Interviewer: The target is ribosome-binding factor A from the Patescibacteria group, and the binder is a nanobody, numbered sequentially along its chain.

Target: MSKQRHTILTQHLQELAATFVNTQSNKTSLITITNTELAHSLDKIIFYVSVFPETAEGPAIGFLMRKRGECKKYLREKSNINHIPHVEFMIDEGEKSRRRVDELLSE

Starting design: QVQLQESGGGLVQPGGSLRLSCAASGFTFRDAYMRWYRQAPGEEREFVAFIYPSSDITNYADSVKGRFTISRDNGKNTLYLQMNSLKPEDTAVYFCVASPPDSPTSWGQGTQVTVSS

This is the structural model for those sequences.
């Protein structure tokens, strides 16, 4: 797969996954997909999330892990792709650093 | 109540190795998202590594990839950090961080690692 096609697929799946997470309303925390990594083998996709407040990261990631199968089904239904990668969710530790720097710069 | 006790820190020469341990209690360890953070003097806390609850999925800060290995023993409720090829830049207090699915995120008190010739 070309680099361009890989990027477009990754962005499309990120948008669908973001919609899925949003429809799974959780009033105790805000879960945002901030980055996505699609394996070049296309057998795995990792959605990196930020969770606000940070104290809710455990409950949030636990919830998302239980929803991995439903997320994969949603991606298949909405993307019309025959073989959807295995879905994983991880906390975006890089986004935390980036957000803190932005806060300091914006004062 | 969540309790986290780090150990294994100390003074080591550059190029040396240390293994940190974090004994955990008060939550279902096998279901918890576990991390190591570190804080150098005058700096903010910095992510080091994480490990998924009941899986081998791990990730690392770029500064430690290839040198550090996070692992867990769910039978002993213990989180580990194997640190190899240590550099002076790794000098910090290292914190165990637990994010169980049914409790707020909790931090240990930390263990000092000093890498100096």

How does the design sit?

Designer: The structures and outcomes here all come from computation, with nothing measured by experiment. The binder's Y33, F50, Y52, P53 and I57 cover a largely nonpolar patch formed by the target's I61 and M65, on a helix, and E88 through I91, on a strand. Nearby, the binder's R35 makes salt bridges with the target's E57 and E93, although it also lies close to the positive K96.

The framework takes part too: Y37 hydrogen-bonds to the target's E93 and K96, F47 rests against E93, and E44 pairs with R100. In CDR3, T105 hydrogen-bonds to the target's backbone at E54 and T55.

Interviewer: The first step edits the binder's CDR3. Is the S99→G variant predicted to be the better binder?

Designer: No, it is predicted far worse, and the starting design remains the incumbent, our best so far. S99 only grazes the target's E57 and G58, yet with glycine the model finds no reliable placement for the binder. The contacts don't explain this; serine may help hold CDR3 in shape.

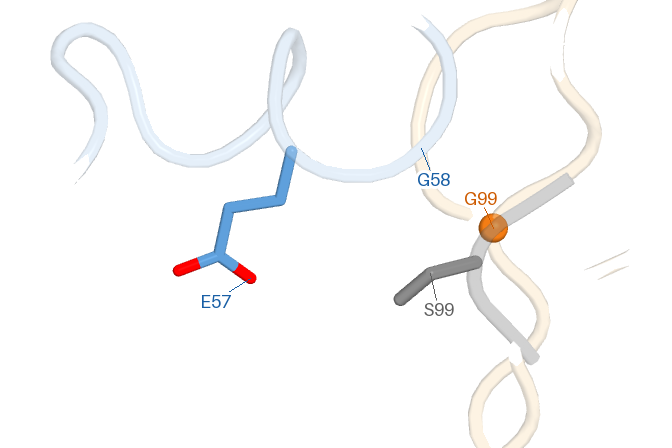
S99→G beside the target's E57 and G58, with the old side chain gray, the new one orange and target residues blue. Each close-up shows one of several predicted models, with close polar atoms joined by dashes; the discussion ignores those that don't recur across predictions.

Interviewer: Is the F29→L/S54→G/P101→F/T105→N version a better binder than the incumbent?

Designer: Yes, it is predicted better, and all four edits carry forward. Binder positions 29 and 54 make no lasting target contact before or after. P101 only brushes the target's G58, P59 and G62, whereas F101 lies against G62 and M65. N105 keeps threonine's backbone bonds, settles against T55 and adds a hydrogen bond to E57, a natural partner for an amide.

Elsewhere, the binder's Y33 trades its bond to E93 for one to the I91 backbone, and Y52 gains a bond to E88. Since the edits arrive together, none can take the credit alone.

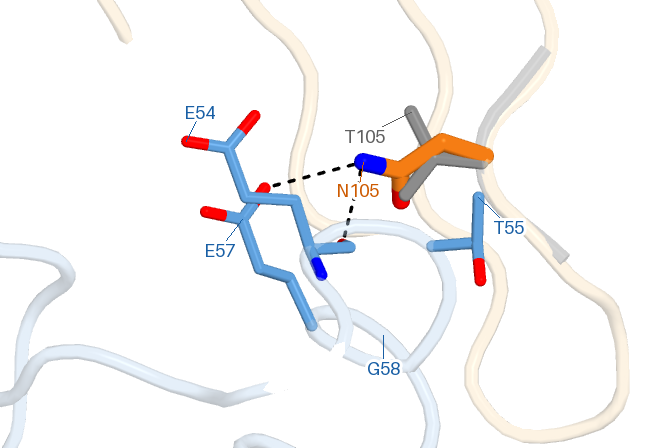
T105→N with the target's E54, T55, E57 and G58.

Interviewer: Does Y52→F/S99→W/F101→S/P104→L outperform the incumbent?

Designer: No, it underperforms badly in the prediction, with no trustworthy binding arrangement. In the incumbent, Y52 in CDR2 lies against the target's M65 and M90 and hydrogen-bonds to E88 and the F89 backbone. Phenylalanine lacks its hydroxyl. Meanwhile, CDR3 loses the ring that meets G62 and M65 and gains bulk at the lightly touching positions 99 and 104. Any of these could be responsible.

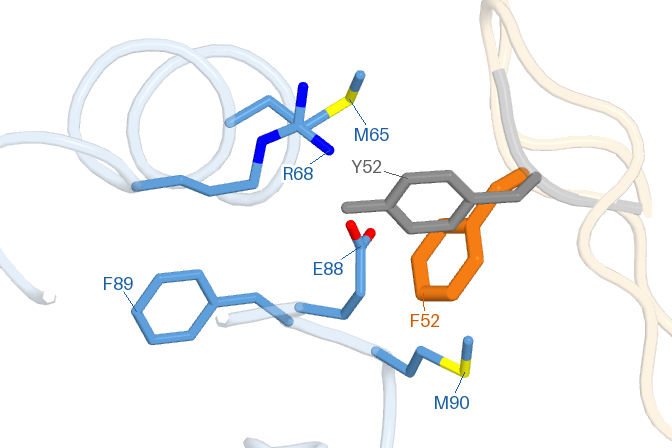
Y52→F, laid onto the earlier design's pose, with the target's M65, R68, E88, F89 and M90.

Interviewer: I only have budget for variants expected to improve binding. Does P53→R qualify?

Designer: It doesn't; predicted binding drops sharply, and no dependable pose emerges. The binder's P53 sets a compact nonpolar ring against the target's M65. A long, charged arginine probably suits that greasy spot poorly, and it also removes proline's restraint on the CDR2 backbone.

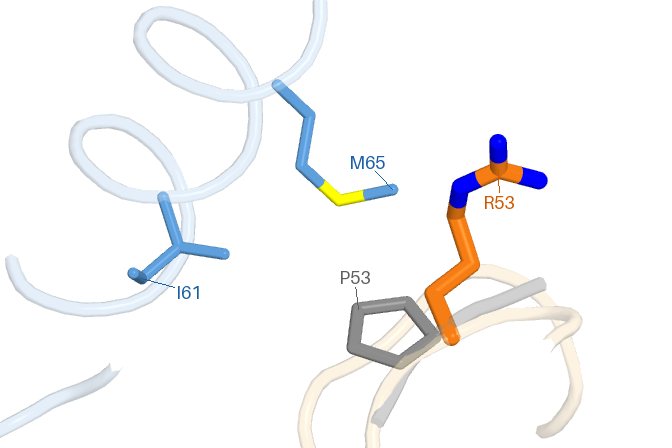
P53→R, laid onto the earlier design's pose, near the target's I61 and M65.

Interviewer: Is P100→D/F101→P/S103→T/N105→S predicted to be the better binder?

Designer: No, it is predicted far worse and cannot be placed with confidence. All four edits lie in CDR3. In the incumbent, P100 skims the target's G58 and P59, S103 skims T55 and P59, F101 meets G62 and M65, and N105 bonds to E54, T55 and E57. Moving a proline, adding a charge and shortening residue 105 could reshape the loop, but this step cannot separate their effects.

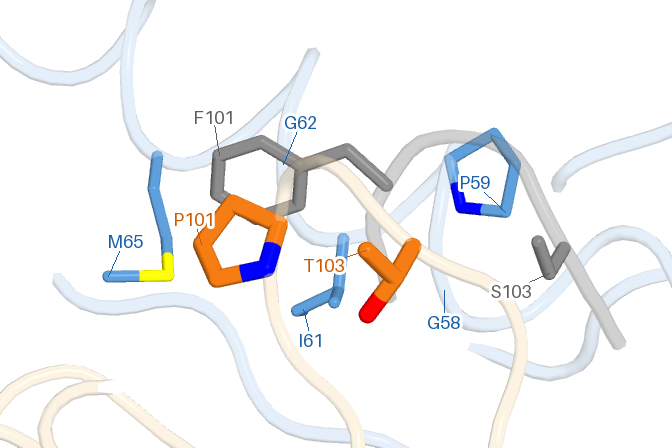
F101→P and S103→T with the target's G58, P59, I61, G62 and M65.

Interviewer: Does R35→K make a better binder than the incumbent?

Designer: No, it is modelled as a far poorer one, without a convincing pose. The binder's R35, in CDR1, bridges the target's E57 and E93. Lysine keeps the charge, but its shorter chain ends in a small ammonium group. I infer that spanning both glutamates takes arginine's reach and broad guanidinium group.

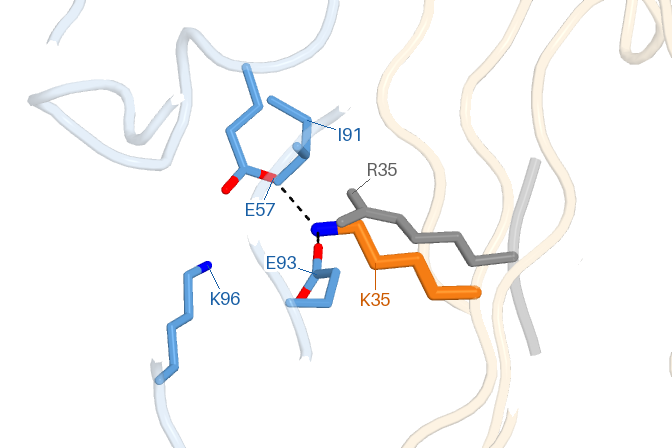
R35→K among the target's E57, I91, E93 and K96.

Interviewer: Does N105→G outperform the incumbent?

Designer: No, it is predicted to underperform. Glycine keeps the backbone-to-backbone bond with the target's T55 but loses the bonds to E54 and E57 and the packing against T55. Among smaller shifts, the binder's Y33 switches back from the I91 backbone to E93, and F50 comes to rest on E93. Asparagine's side chain appears to help anchor this end of CDR3.

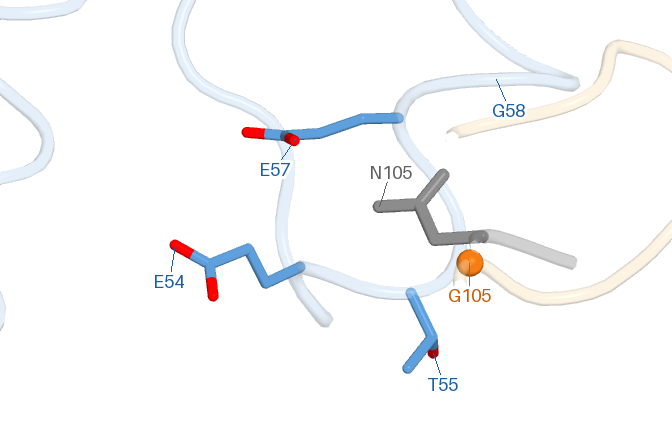
N105→G with the target's E54, T55, E57 and G58.

Interviewer: Does P53→K qualify as an improvement?

Designer: It doesn't; computed binding falls steeply, and the model cannot settle on a complex. Like arginine, lysine replaces the small rigid ring against the target's M65 with a flexible, positive chain. Charge, length or lost rigidity could each be the trouble.

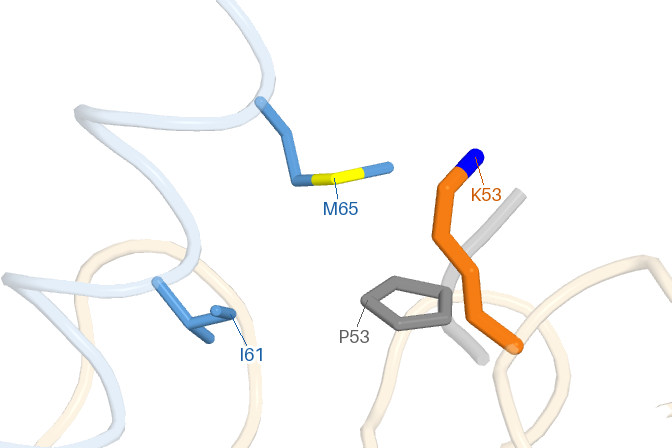
P53→K near the target's I61 and M65.

Interviewer: Is F101→I predicted to be the better binder?

Designer: No, it is predicted worse. Phenylalanine reaches the target's G62 and M65, while isoleucine reaches only G62. That lost contact need not be the cause, because isoleucine also branches right beside the backbone, which may suit this part of CDR3 poorly.

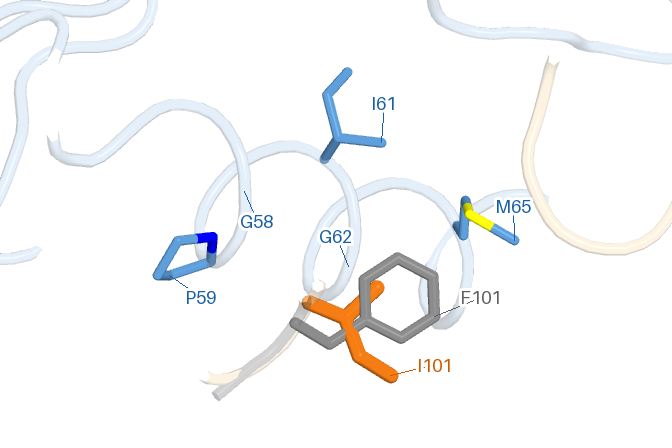
F101→I facing the target's G58, P59, I61, G62 and M65.

Interviewer: And is the F101→T version a better binder than the incumbent?

Designer: No, it is expected to be poorer. Threonine also keeps only the contact with the target's G62, and the binder's Y33 loses its bond to the I91 backbone. Threonine shares isoleucine's branching but is polar, so shape seems a likelier common problem than polarity.

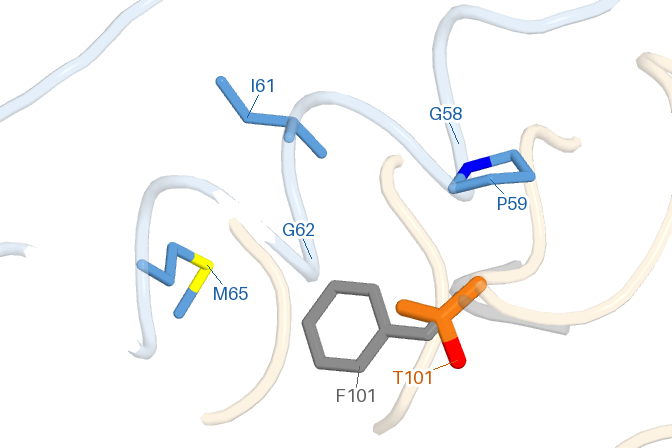
F101→T facing the target's G58, P59, I61, G62 and M65.

Interviewer: Does F101→P outperform the incumbent?

Designer: Yes, it is predicted to outperform, and it becomes the new incumbent. This restores the starting residue, which gives up the packing on the target's G62 and M65 and only brushes G58 and P59. Contacts don't account for the gain; proline may stiffen CDR3 in a useful shape. It also shows that the second step's gain does not need F101, and that P101 alone is unlikely to explain the fifth step's result.

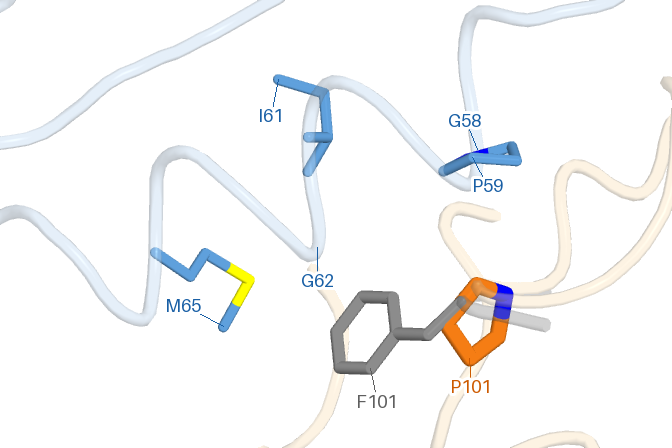
F101→P facing the target's G58, P59, I61, G62 and M65.

Interviewer: Does S99→A qualify for my budget?

Designer: It doesn't; predicted binding goes far down, leaving no credible pose. Alanine removes only the hydroxyl from a serine that hardly meets the target's E57 and G58. Since glycine fares similarly, that hydroxyl may support the binder's own loop, although the target contacts cannot confirm it.

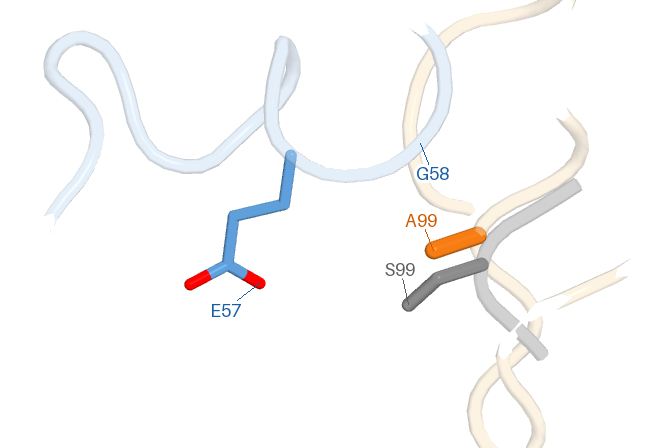
S99→A beside the target's E57 and G58.

Interviewer: Is Y33→W predicted to be the better binder?

Designer: No, it is predicted far worse, with no reliable placement. Y33, in CDR1, nestles against the target's I61 and I91 and hydrogen-bonds to the I91 backbone. Tryptophan is still aromatic, but it is wider and has no hydroxyl. It may simply be too large for this space between helix and strand.

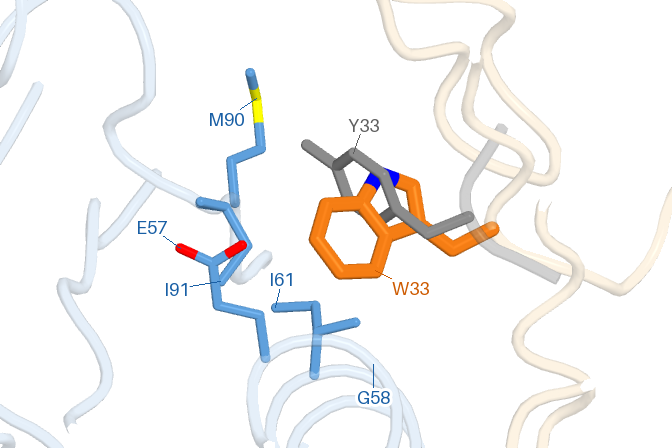
Y33→W with the target's E57, G58, I61, M90 and I91.

Interviewer: Is the R35→Y version a better binder than the incumbent?

Designer: No, it is modelled as far poorer, and its position on the target is uncertain. Tyrosine removes the like-charge pairing with the target's K96, but it cannot form salt bridges with E57 and E93. Together with the lysine result, this suggests the site needs both arginine's charge and its shape.

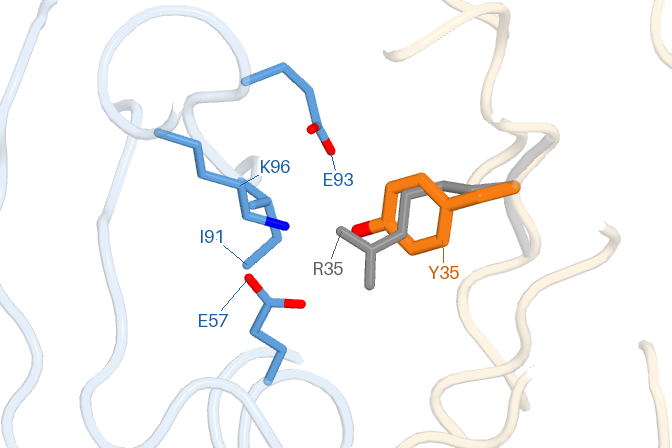
R35→Y, laid onto the earlier design's pose, among the target's E57, I91, E93 and K96.

Interviewer: Does P104→Y outperform the incumbent?

Designer: No, it is predicted to underperform by a wide margin. P104, in CDR3, scarcely reaches the target's T55, whereas tyrosine lies against both T55 and A56. However, the binder's Y33 loses its packing on I61 and its bond to the I91 backbone. The added local contact seems to come at the expense of the overall fit.

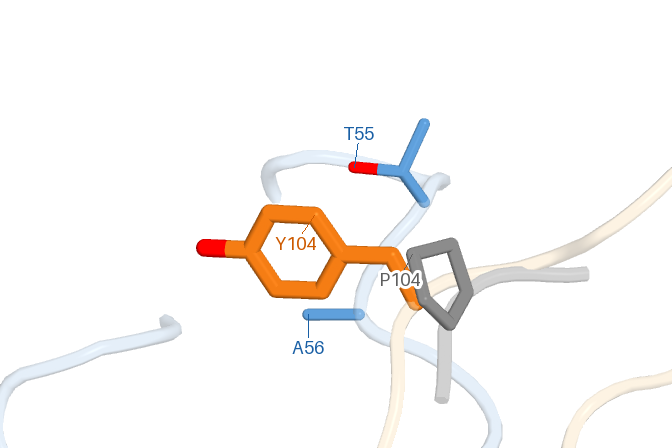
P104→Y next to the target's T55 and A56.

Interviewer: Does P104→L qualify?

Designer: It doesn't; computed binding is far lower. Leucine presses on the target's T55 more than proline does, and Y33 suffers the same losses. With aromatic and aliphatic replacements behaving alike, I suspect that proline's compactness or its control of the loop is what matters.

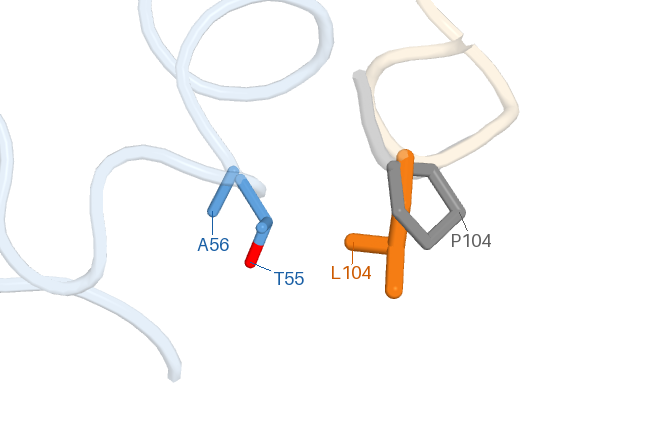
P104→L next to the target's T55 and A56.

Interviewer: Is F50→D predicted to be the better binder?

Designer: Yes, it is predicted better and takes over as the incumbent. F50, in CDR2, rests on the target's M90, while aspartate makes no consistent target contact. Its neighbours rearrange. The binder's Y52 leaves M65 and takes over the I61 packing and the I91 backbone bond that Y33 gives up, and P53 now reaches I61 too. Removing the bulky ring may let CDR2 seat more closely. Nothing here shows that the negative charge itself helps.

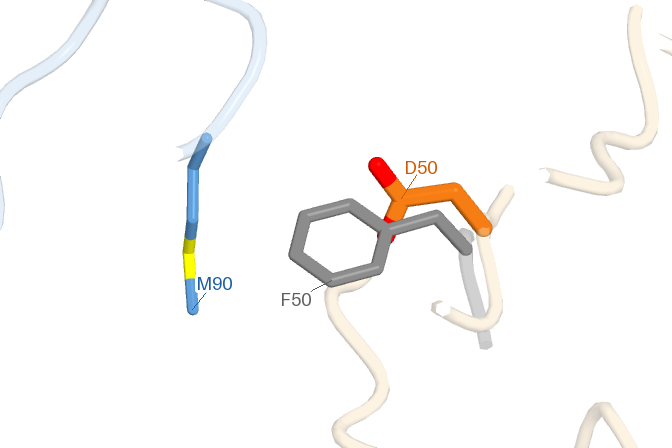
F50→D near the target's M90.

Interviewer: Is the P53→A version a better binder than the incumbent?

Designer: No, it is expected to be poorer. Proline now fits against the target's I61 and M65, whereas alanine only grazes M65. Alanine keeps a recognizable pose, unlike arginine and lysine on the earlier incumbent. So a small nonpolar residue seems more tolerable here, while proline's ring probably supplies extra packing and rigidity.

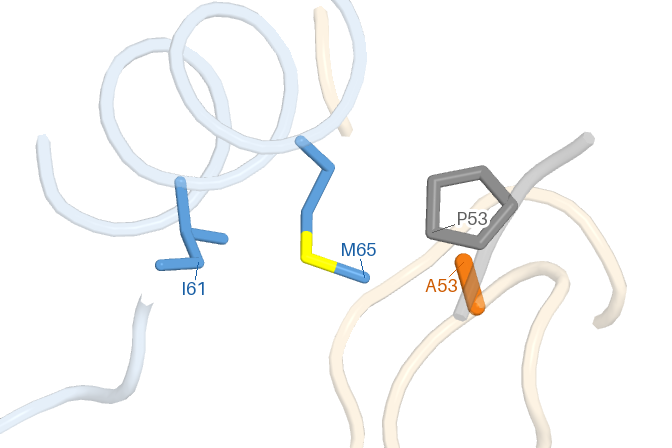
P53→A near the target's I61 and M65.

Interviewer: Which design comes out best overall?

Designer: The one carrying F29→L/F50→D/S54→G/T105→N, with position 101 back at proline. It has a confidently modelled interface and is predicted to bind far better than the start.

Final design: QVQLQESGGGLVQPGGSLRLSCAASGFTLRDAYMRWYRQAPGEEREFVADIYPGSDITNYADSVKGRFTISRDNGKNTLYLQMNSLKPEDTAVYFCVASPPDSPNSWGQGTQVTVSS

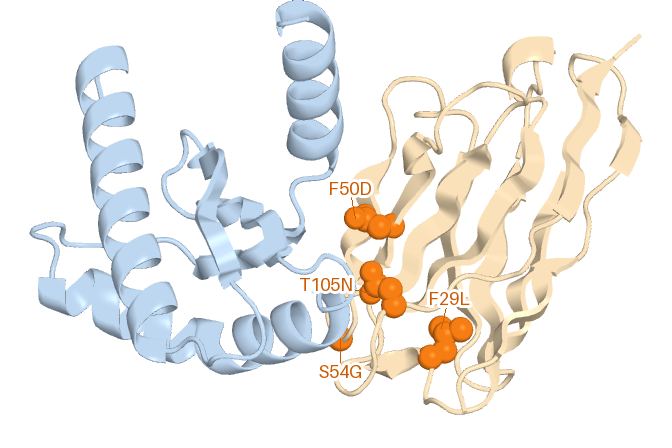
The whole final complex, with the target pale blue, the binder pale orange and side chains that differ from the start as orange spheres.

Interviewer: What does this target want from a binder?

Designer: The predictions favor arginine at binder position 35, between the target's E57 and E93, and close packing over I61, M65, M90 and I91. Tyrosines at 33 and 52, proline at 53 and I57 supply that packing, with Y52 also bonding to the I91 backbone. At position 50, a small aspartate does better than phenylalanine. Framework residues Y37, F47 and E44 meet the target's E93 and R100, though no step tests them.

In CDR3, the predictions favor asparagine at 105, bonding to the target's E54, T55 and E57, along with serine at 99 and prolines at 101 and 104, which probably shape the loop. They argue against lysine or tyrosine at 35, tryptophan at 33, long positive chains at 53, removing the hydroxyl at 99, and replacing those prolines with larger side chains just to touch more of the target.